Interviewer: The target is a bacterial nucleotidyltransferase family protein.

Target sequence: MGQTAAQPRGLLRRGPSEYARRQRPSPSERVKAMILAAGRGTRLRPLTDATPKAMVPFADKPLLEHIVRLLAQHGFDDLVINLHHLPQVITDYFGDGRARGVSITYSLEDELLGTAGAVRRVADHLDGPFLVYYGDNLTNFDLGDLWQTHQREGEIASIGLLWMDDPTTRGIIGLDAHHRIERFIEKPRPDQVFDNYWVNAGIYALQPEILNHIPPDTPCDFSEVFADLLSAGRPLLGHPLRGQLLSTDTPERYRHACQCVDSGAFALP

Starting minibinder sequence: MKTEEELEKELEELLEKLGKTDDLKEALKYWMQFMKTAVEYEKRFGKEVKGRQKAFDLFRNVVEKQFEREKKQ

This is the structural model for those sequences.
Amino acid sequence: MGQTAAQPRGLLRRGPSEYARRQRPSPSERVKAMILAAGRGTRLRPLTDATPKAMVPFADKPLLEHIVRLLAQHGFDDLVINLHHLPQVITDYFGDGRARGVSITYSLEDELLGTAGAVRRVADHLDGPFLVYYGDNLTNFDLGDLWQTHQREGEIASIGLLWMDDPTTRGIIGLDAHHRIERFIEKPRPDQVFDNYWVNAGIYALQPEILNHIPPDTPCDFSEVFADLLSAGRPLLGHPLRGQLLSTDTPERYRHACQCVDSGAFALP
Amino acid sequence: MKTEEELEKELEELLEKLGKTDDLKEALKYWMQFMKTAVEYEKRFGKEVKGRQKAFDLFRNVVEKQFEREKKQ
């Protein structure tokens, strides 16, 4: 039995992908993304008592399947998915990802590590540029545009931005004339808001160097990492995303998301 | 290994079970089984499963009943 081997040391450190990367590095062989799917989903109870938030049914598929399909559509074929709540629901459904034209590696977290901590845990898998996608958002964004811009500009991080009229539940982003991030206000107060804002869409294109800025084995969110990088004078690129985002993390938002798909107000990708 | 017809029958049976339950855990179990079977069917036979929207609509009805029960408590 390999029960102790499933602990934090993670078989991911010595997985086939790490070995293959060292033997055959190829810029276009595999394009990496990490889906953050370990959220508890407590605000979506009782639905999430029986399934992870990322696996709630939405339209004709689980939410996470929409995300995997979107990533595959844009050429991201080497996926890592972190797990916490009811992990077998996800692993039984997706397996190794081959039925969907991707490779899926799973990272089980006994304790939640936050968004950046989860990425740091699988650093051995992330030896080149990679995308991070928050697994509780349904989107139809042009991820290829974000990816190509990131590769061209070469900054440590390119943060997907969404234009919205109520940013108090997301961080506000101020940009300079060159699309570099000047300001990041996590969870702004009402007196810190204007009519409309660029907000963090929960989608990032990152260089592997960013892993050096995330403490290992420590709960850490990307908002902390980005704030620290900005304070240290590192430029971060903001990337306006074309498309739509629907959150599904409360019963009201879930119902709204379903209504938007039913009416055609949200175009499934 | 199940035949195309056996998978189609399984999908129909799951839709029936999904339509008869008011229990959220059961509904989710049947919906997940429906989706796993649908993925296998589509992979092996190159055809889209027809009942996906119906399965979701039936599941959504159970979710709405559950949310209404929570509001009354």

Designer: All structures and binding effects here are model predictions, not experimental findings.

Interviewer: The first round makes R60D and E68Y in the binder's third helix. What happens?

Designer: Predicted binding is greatly reduced. Binder R60 lies against target C258 and forms a salt bridge with D262. Aspartate keeps neither contact, being shorter and of the same charge as D262. Binder position 68 only grazes target R255 before and after, so R60D is the likelier cause, though the mutations aren't separated. The starting design remains the baseline.

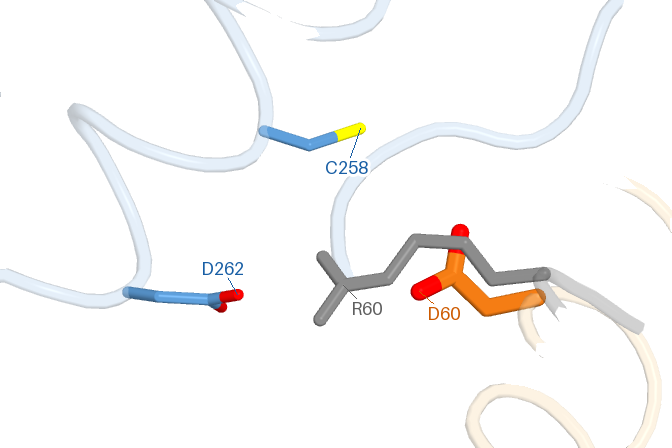
Binder R60D beside target C258 and D262, with the old side chain gray, the new one orange and target residues blue. In every panel, a dashed line is a polar contact in that particular model; only those that persist from model to model count as bonds in the text.

Interviewer: What about R52M, in the same helix?

Designer: It scores below the baseline and is dropped. The arginine hydrogen-bonds to the backbone of target D60. Methionine still rests against that residue but cannot donate the bond. That loss seems to outweigh any relief from removing a positive charge near target K61.

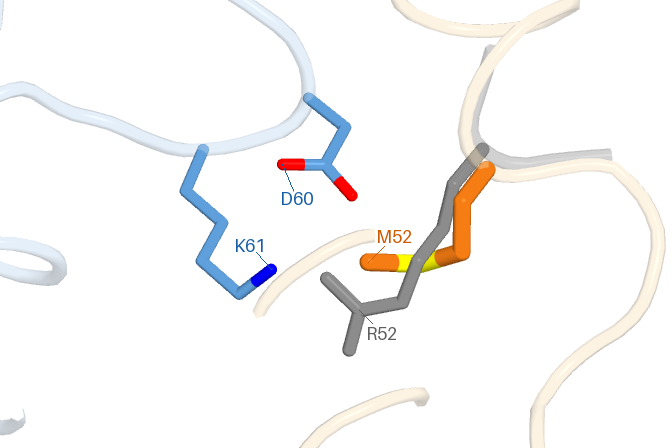
Binder R52M with target D60 and K61.

Interviewer: And methionine at binder position 60, R60M?

Designer: Predicted binding is reduced, so arginine stays. Methionine settles against target Y254, giving up the C258 contact and the D262 salt bridge. With this mutation made alone, the result suggests that the new nonpolar contact is a poor trade for what arginine provides.

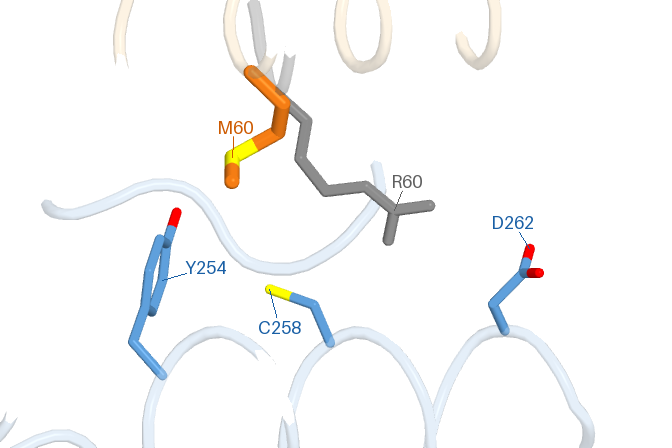
Binder R60M with target Y254, C258 and D262.

Interviewer: How does F56M, also in helix 3, compare?

Designer: It scores below the baseline. Both side chains touch target P57, F58 and A59, so their partners alone don't explain the drop. Nearby, binder W31 gains contact with target D60 while binder M35 loses target K61. A rigid, flat ring may fit this loop better than a flexible chain, and F56 is retained.

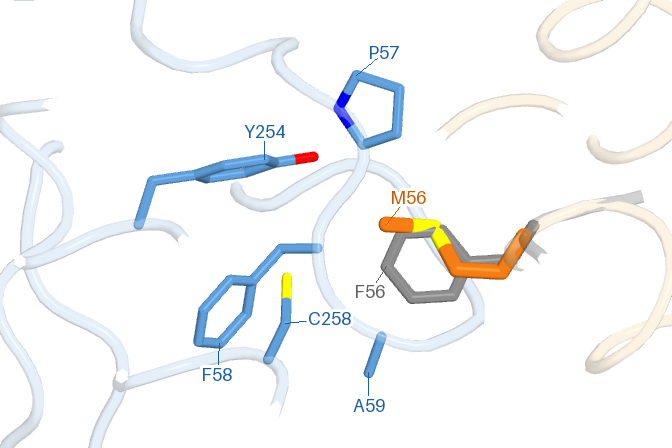
Binder F56M with target P57, F58, A59, Y254 and C258.

Interviewer: The next round pairs M35A in helix 2 with Q66E in helix 3. How does it fare?

Designer: Predicted binding is improved, and both mutations enter the baseline. Binder M35 sits against target D60, K61 and Y93, whereas alanine only brushes that area. Binder position 66 touches target P46 either way. Elsewhere, binder W31 picks up target D60 and binder K43 hydrogen-bonds to the backbone of target A99, although binder R60 loses target C258. Helix 2 may be settling differently, but neither mutation can take the credit alone.

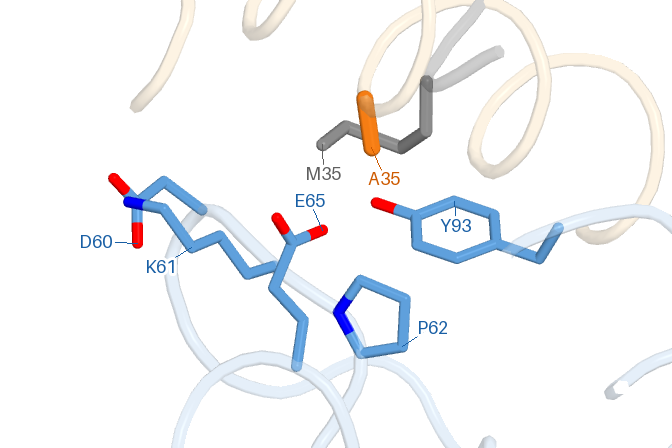
Binder M35A with target D60, K61, P62, E65 and Y93.

Interviewer: What do R60A and E70D do together in helix 3?

Designer: They reduce predicted binding, and neither is kept. Alanine removes the salt bridge to target D262. Binder E70 skims target R45 and P46, while aspartate sits more firmly on P46. The lost bridge is the likelier cause, given the earlier substitutions of R60.

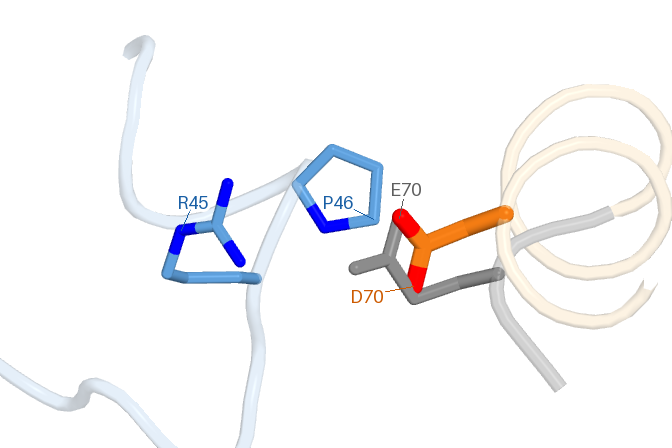
Binder E70D with target R45 and P46.

Interviewer: Suppose the binder's new alanine becomes tyrosine, A35Y?

Designer: Predicted binding is essentially unchanged, so alanine stays. Tyrosine reaches across target D60, K61, P62 and Y93, and hydrogen-bonds to Y93. However, binder K43 loses its bond to target A99, and binder R52 loses packing and a salt bridge with target D60. The gains and losses may cancel. Position 35 apparently need not be small.

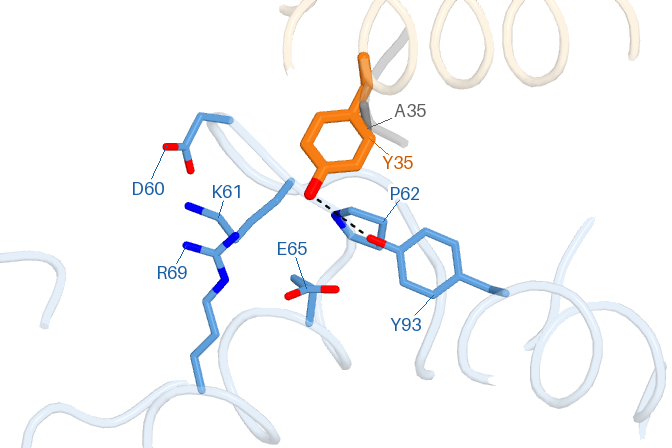
Binder A35Y with target D60, K61, P62 and Y93 among its neighbors.

Interviewer: What does D57Q in helix 3 do?

Designer: It scores about level with the baseline and isn't adopted. Neither side chain has a lasting contact with the target. A salt bridge appears between binder E70 and target R45, without evident benefit.

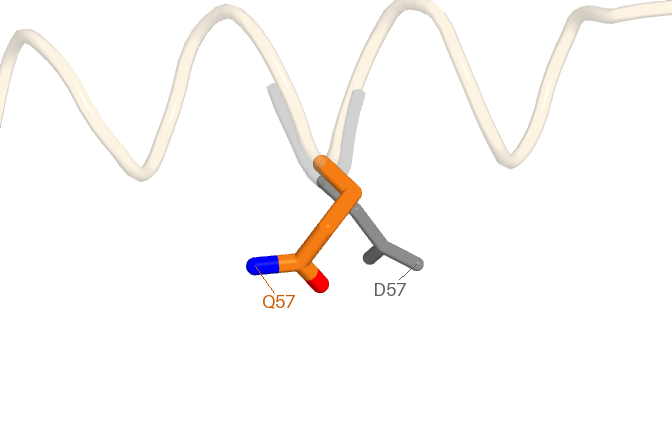
Binder D57Q, with no target residue close enough to be drawn.

Interviewer: And A35D combined with F67L?

Designer: That pair scores far below the baseline and is discarded. Binder F67, in helix 3, spans target loop residues L44 and P46 and helical residues P251 and Y254. The smaller leucine touches only P251 and R255. Aspartate at binder position 35 hydrogen-bonds to target Y93, but brings negative charge near target D60. Contacts also vanish between binder K36 and target Y93 and between binder K43 and target A99, along with binder R52's salt bridge. Either mutation, or both, could be responsible.

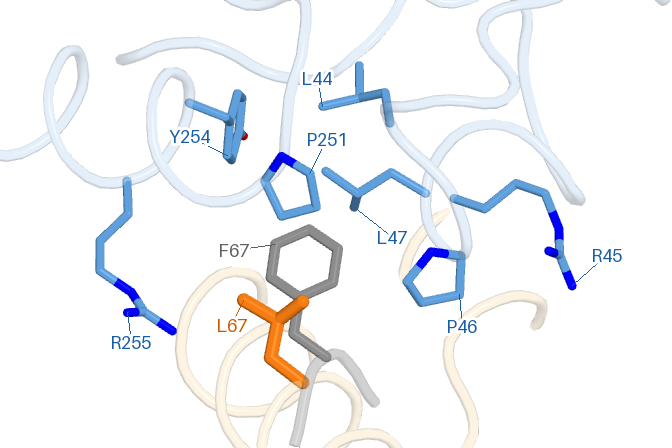
Binder F67L with target L44 through L47, P251, Y254 and R255.

Interviewer: How about V39W in helix 2?

Designer: There is little change in predicted binding, and valine remains. It sits at the fringe of target E65, R69 and Y93, while tryptophan extends to target A99 and R100. Binder R52 loses its salt bridge to target D60, which may offset the added packing.

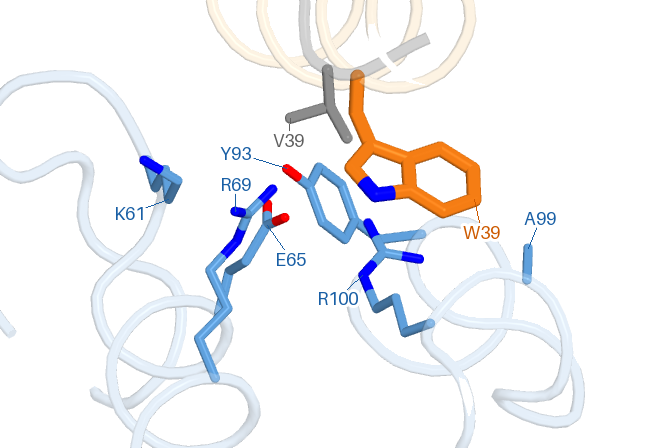
Binder V39W with target residues including E65, R69, Y93, A99 and R100.

Interviewer: What if tryptophan goes into helix 3, as F67W?

Designer: This scores above the baseline and is carried forward. Tryptophan keeps contact with target L44, P251 and Y254, and trades packing against P46 for hydrogen bonding to the backbone of L44 and R45. Its ring carries an NH donor that phenylalanine lacks, which plausibly suits a nonpolar patch edged by loop carbonyls. Along the same helix, binder F56, F59 and R60 gain target Y254, L47 and C258, respectively.

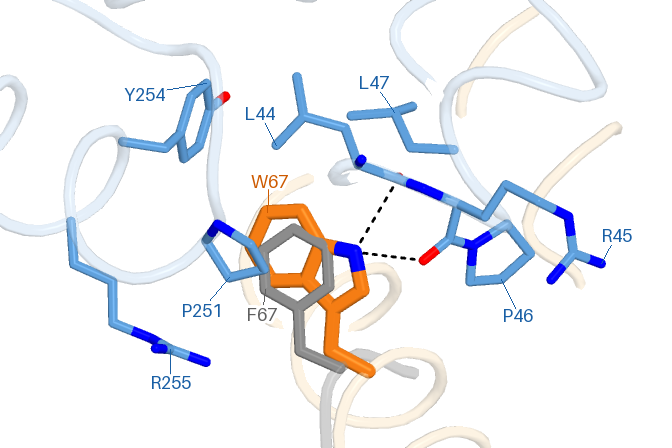
Binder F67W with target L44 through L47, P251, Y254 and R255.

Interviewer: Next come W31H in helix 2 and R60L in helix 3. What is the result?

Designer: Predicted binding is reduced, so the baseline stands. Binder W31 covers target P57, D60, K61 and P62, but histidine reaches only P57. Leucine at binder position 60 behaves like the earlier methionine, exchanging target C258 and D262 for Y254. That could account for the drop, leaving histidine's share uncertain.

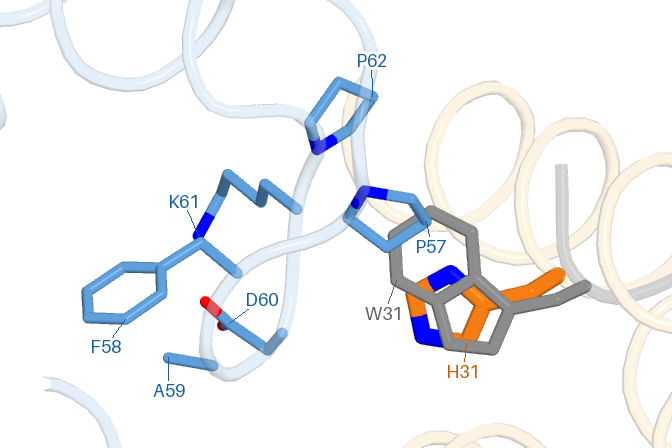
Binder W31H with target P57 through P62.

Interviewer: What follows from reversing a charge in helix 2, with K43E?

Designer: Predicted binding stays about the same, and the mutation is left out. Lysine's hydrogen bond to the backbone of target A99 gives way to a salt bridge with target R69. One polar contact appears to be worth roughly as much as the other.

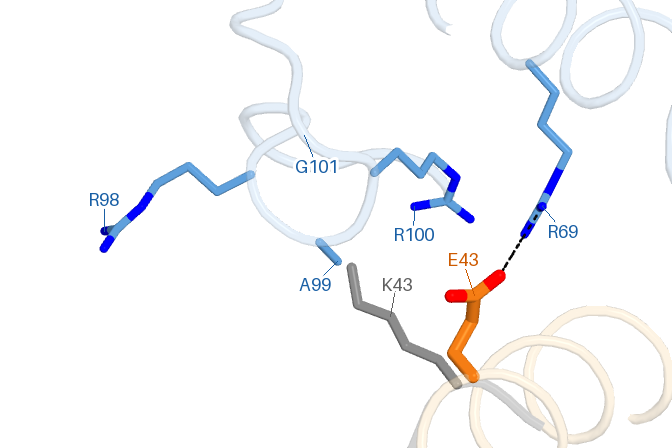
Binder K43E with target R69 and R98 through G101.

Interviewer: And Q53H with F59R, both in helix 3?

Designer: Predicted binding is sharply reduced, and both are rejected. Binder F59 rests on nonpolar target L47 and P57. Arginine keeps P57 and hydrogen-bonds to the backbone of target A59, but loses L47. Neighboring binder F56 also loses target P57, F58 and Y254. Binder position 53 gives up only a glancing contact with target D262, so I suspect the charge placed in a hydrophobic cluster, though this round doesn't isolate it.

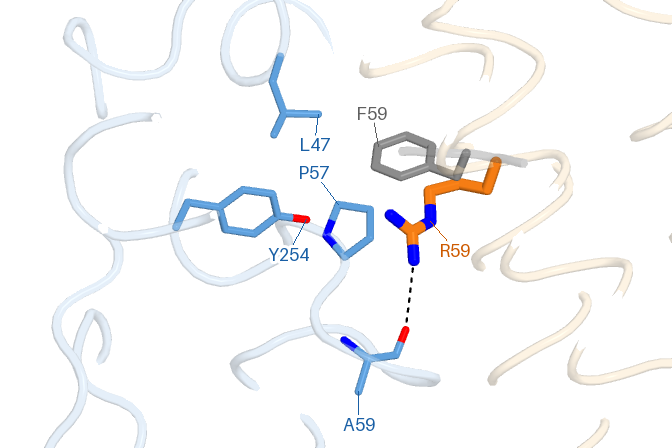
Binder F59R with target L47, P57, A59 and Y254.

Interviewer: How does the binder respond to W31M alone?

Designer: It scores roughly even with the baseline, which keeps tryptophan. Methionine holds target P57 and D60 but releases K61 and P62. Binder M32 gains target P57 and binder A35 gains target K61 and Y93, perhaps compensating, although binder F59 loses target L47. An aromatic ring doesn't appear essential at position 31.

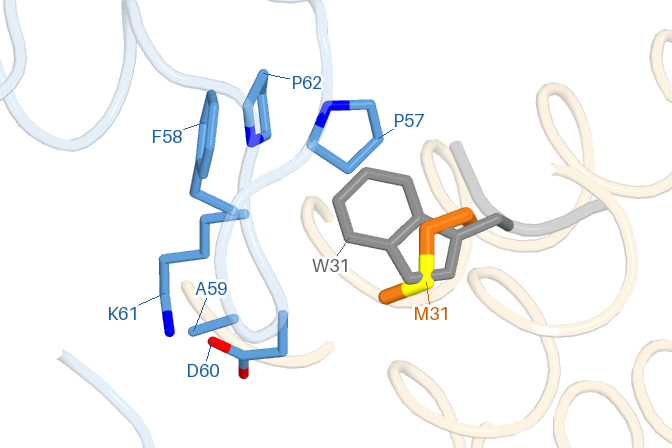
Binder W31M with target P57 through P62.

Interviewer: What about K43F in helix 2?

Designer: It improves predicted binding and joins the baseline. Phenylalanine lies against target A99 in place of lysine's backbone hydrogen bond. Binder A35 also gains target Y93, while binder M32 loses target P62. Since lysine and glutamate score alike, nonpolar packing may be worth more here than a polar contact that competes with water.

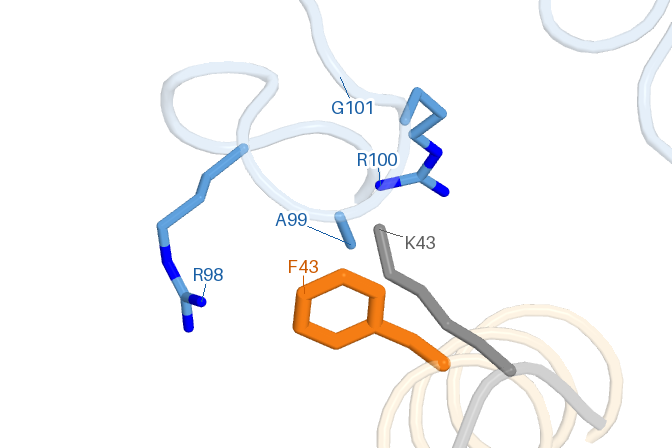
Binder K43F with target R98, A99, R100 and G101.

Interviewer: Which design is best overall?

Designer: The one carrying M35A, K43F, Q66E and F67W. It scores far above the starting design, and its interface is predicted with confidence.

Its sequence: MKTEEELEKELEELLEKLGKTDDLKEALKYWMQFAKTAVEYEFRFGKEVKGRQKAFDLFRNVVEKEWEREKKQ

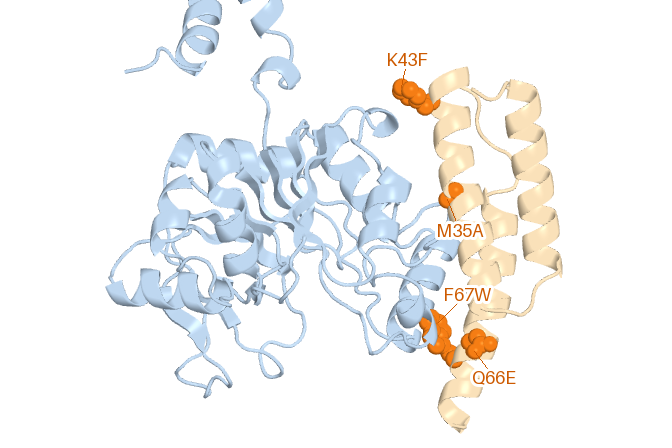
The whole final complex, with the target pale blue, the binder pale orange and the side chains changed by M35A, K43F, Q66E and F67W as orange spheres.

Interviewer: So what does this target want from a binder?

Designer: The predictions favor a hydrophobic face over the target's P46, L47 and P57 region, supplied by binder L24, L28, W31, F56, F59 and V63. Phenylalanine is preferred to methionine at binder position 56, while position 31 tolerates methionine. At position 67 they favor tryptophan, which both packs and bonds to the target's backbone, and at 43, phenylalanine against target A99. Binder M32, A35 and K36 cover target Y93, with alanine or tyrosine acceptable at 35.

Around that face, they favor arginine at binder position 52 for the backbone of target D60, and at binder position 60 for target D262. Binder E64 also pairs with target R255, though its contribution is untested. The predictions argue against replacing either arginine and, less certainly because the evidence comes from paired mutations, against arginine at 59, aspartate at 35 or leucine at 67. Extra contacts offer little predicted benefit when they displace useful ones nearby.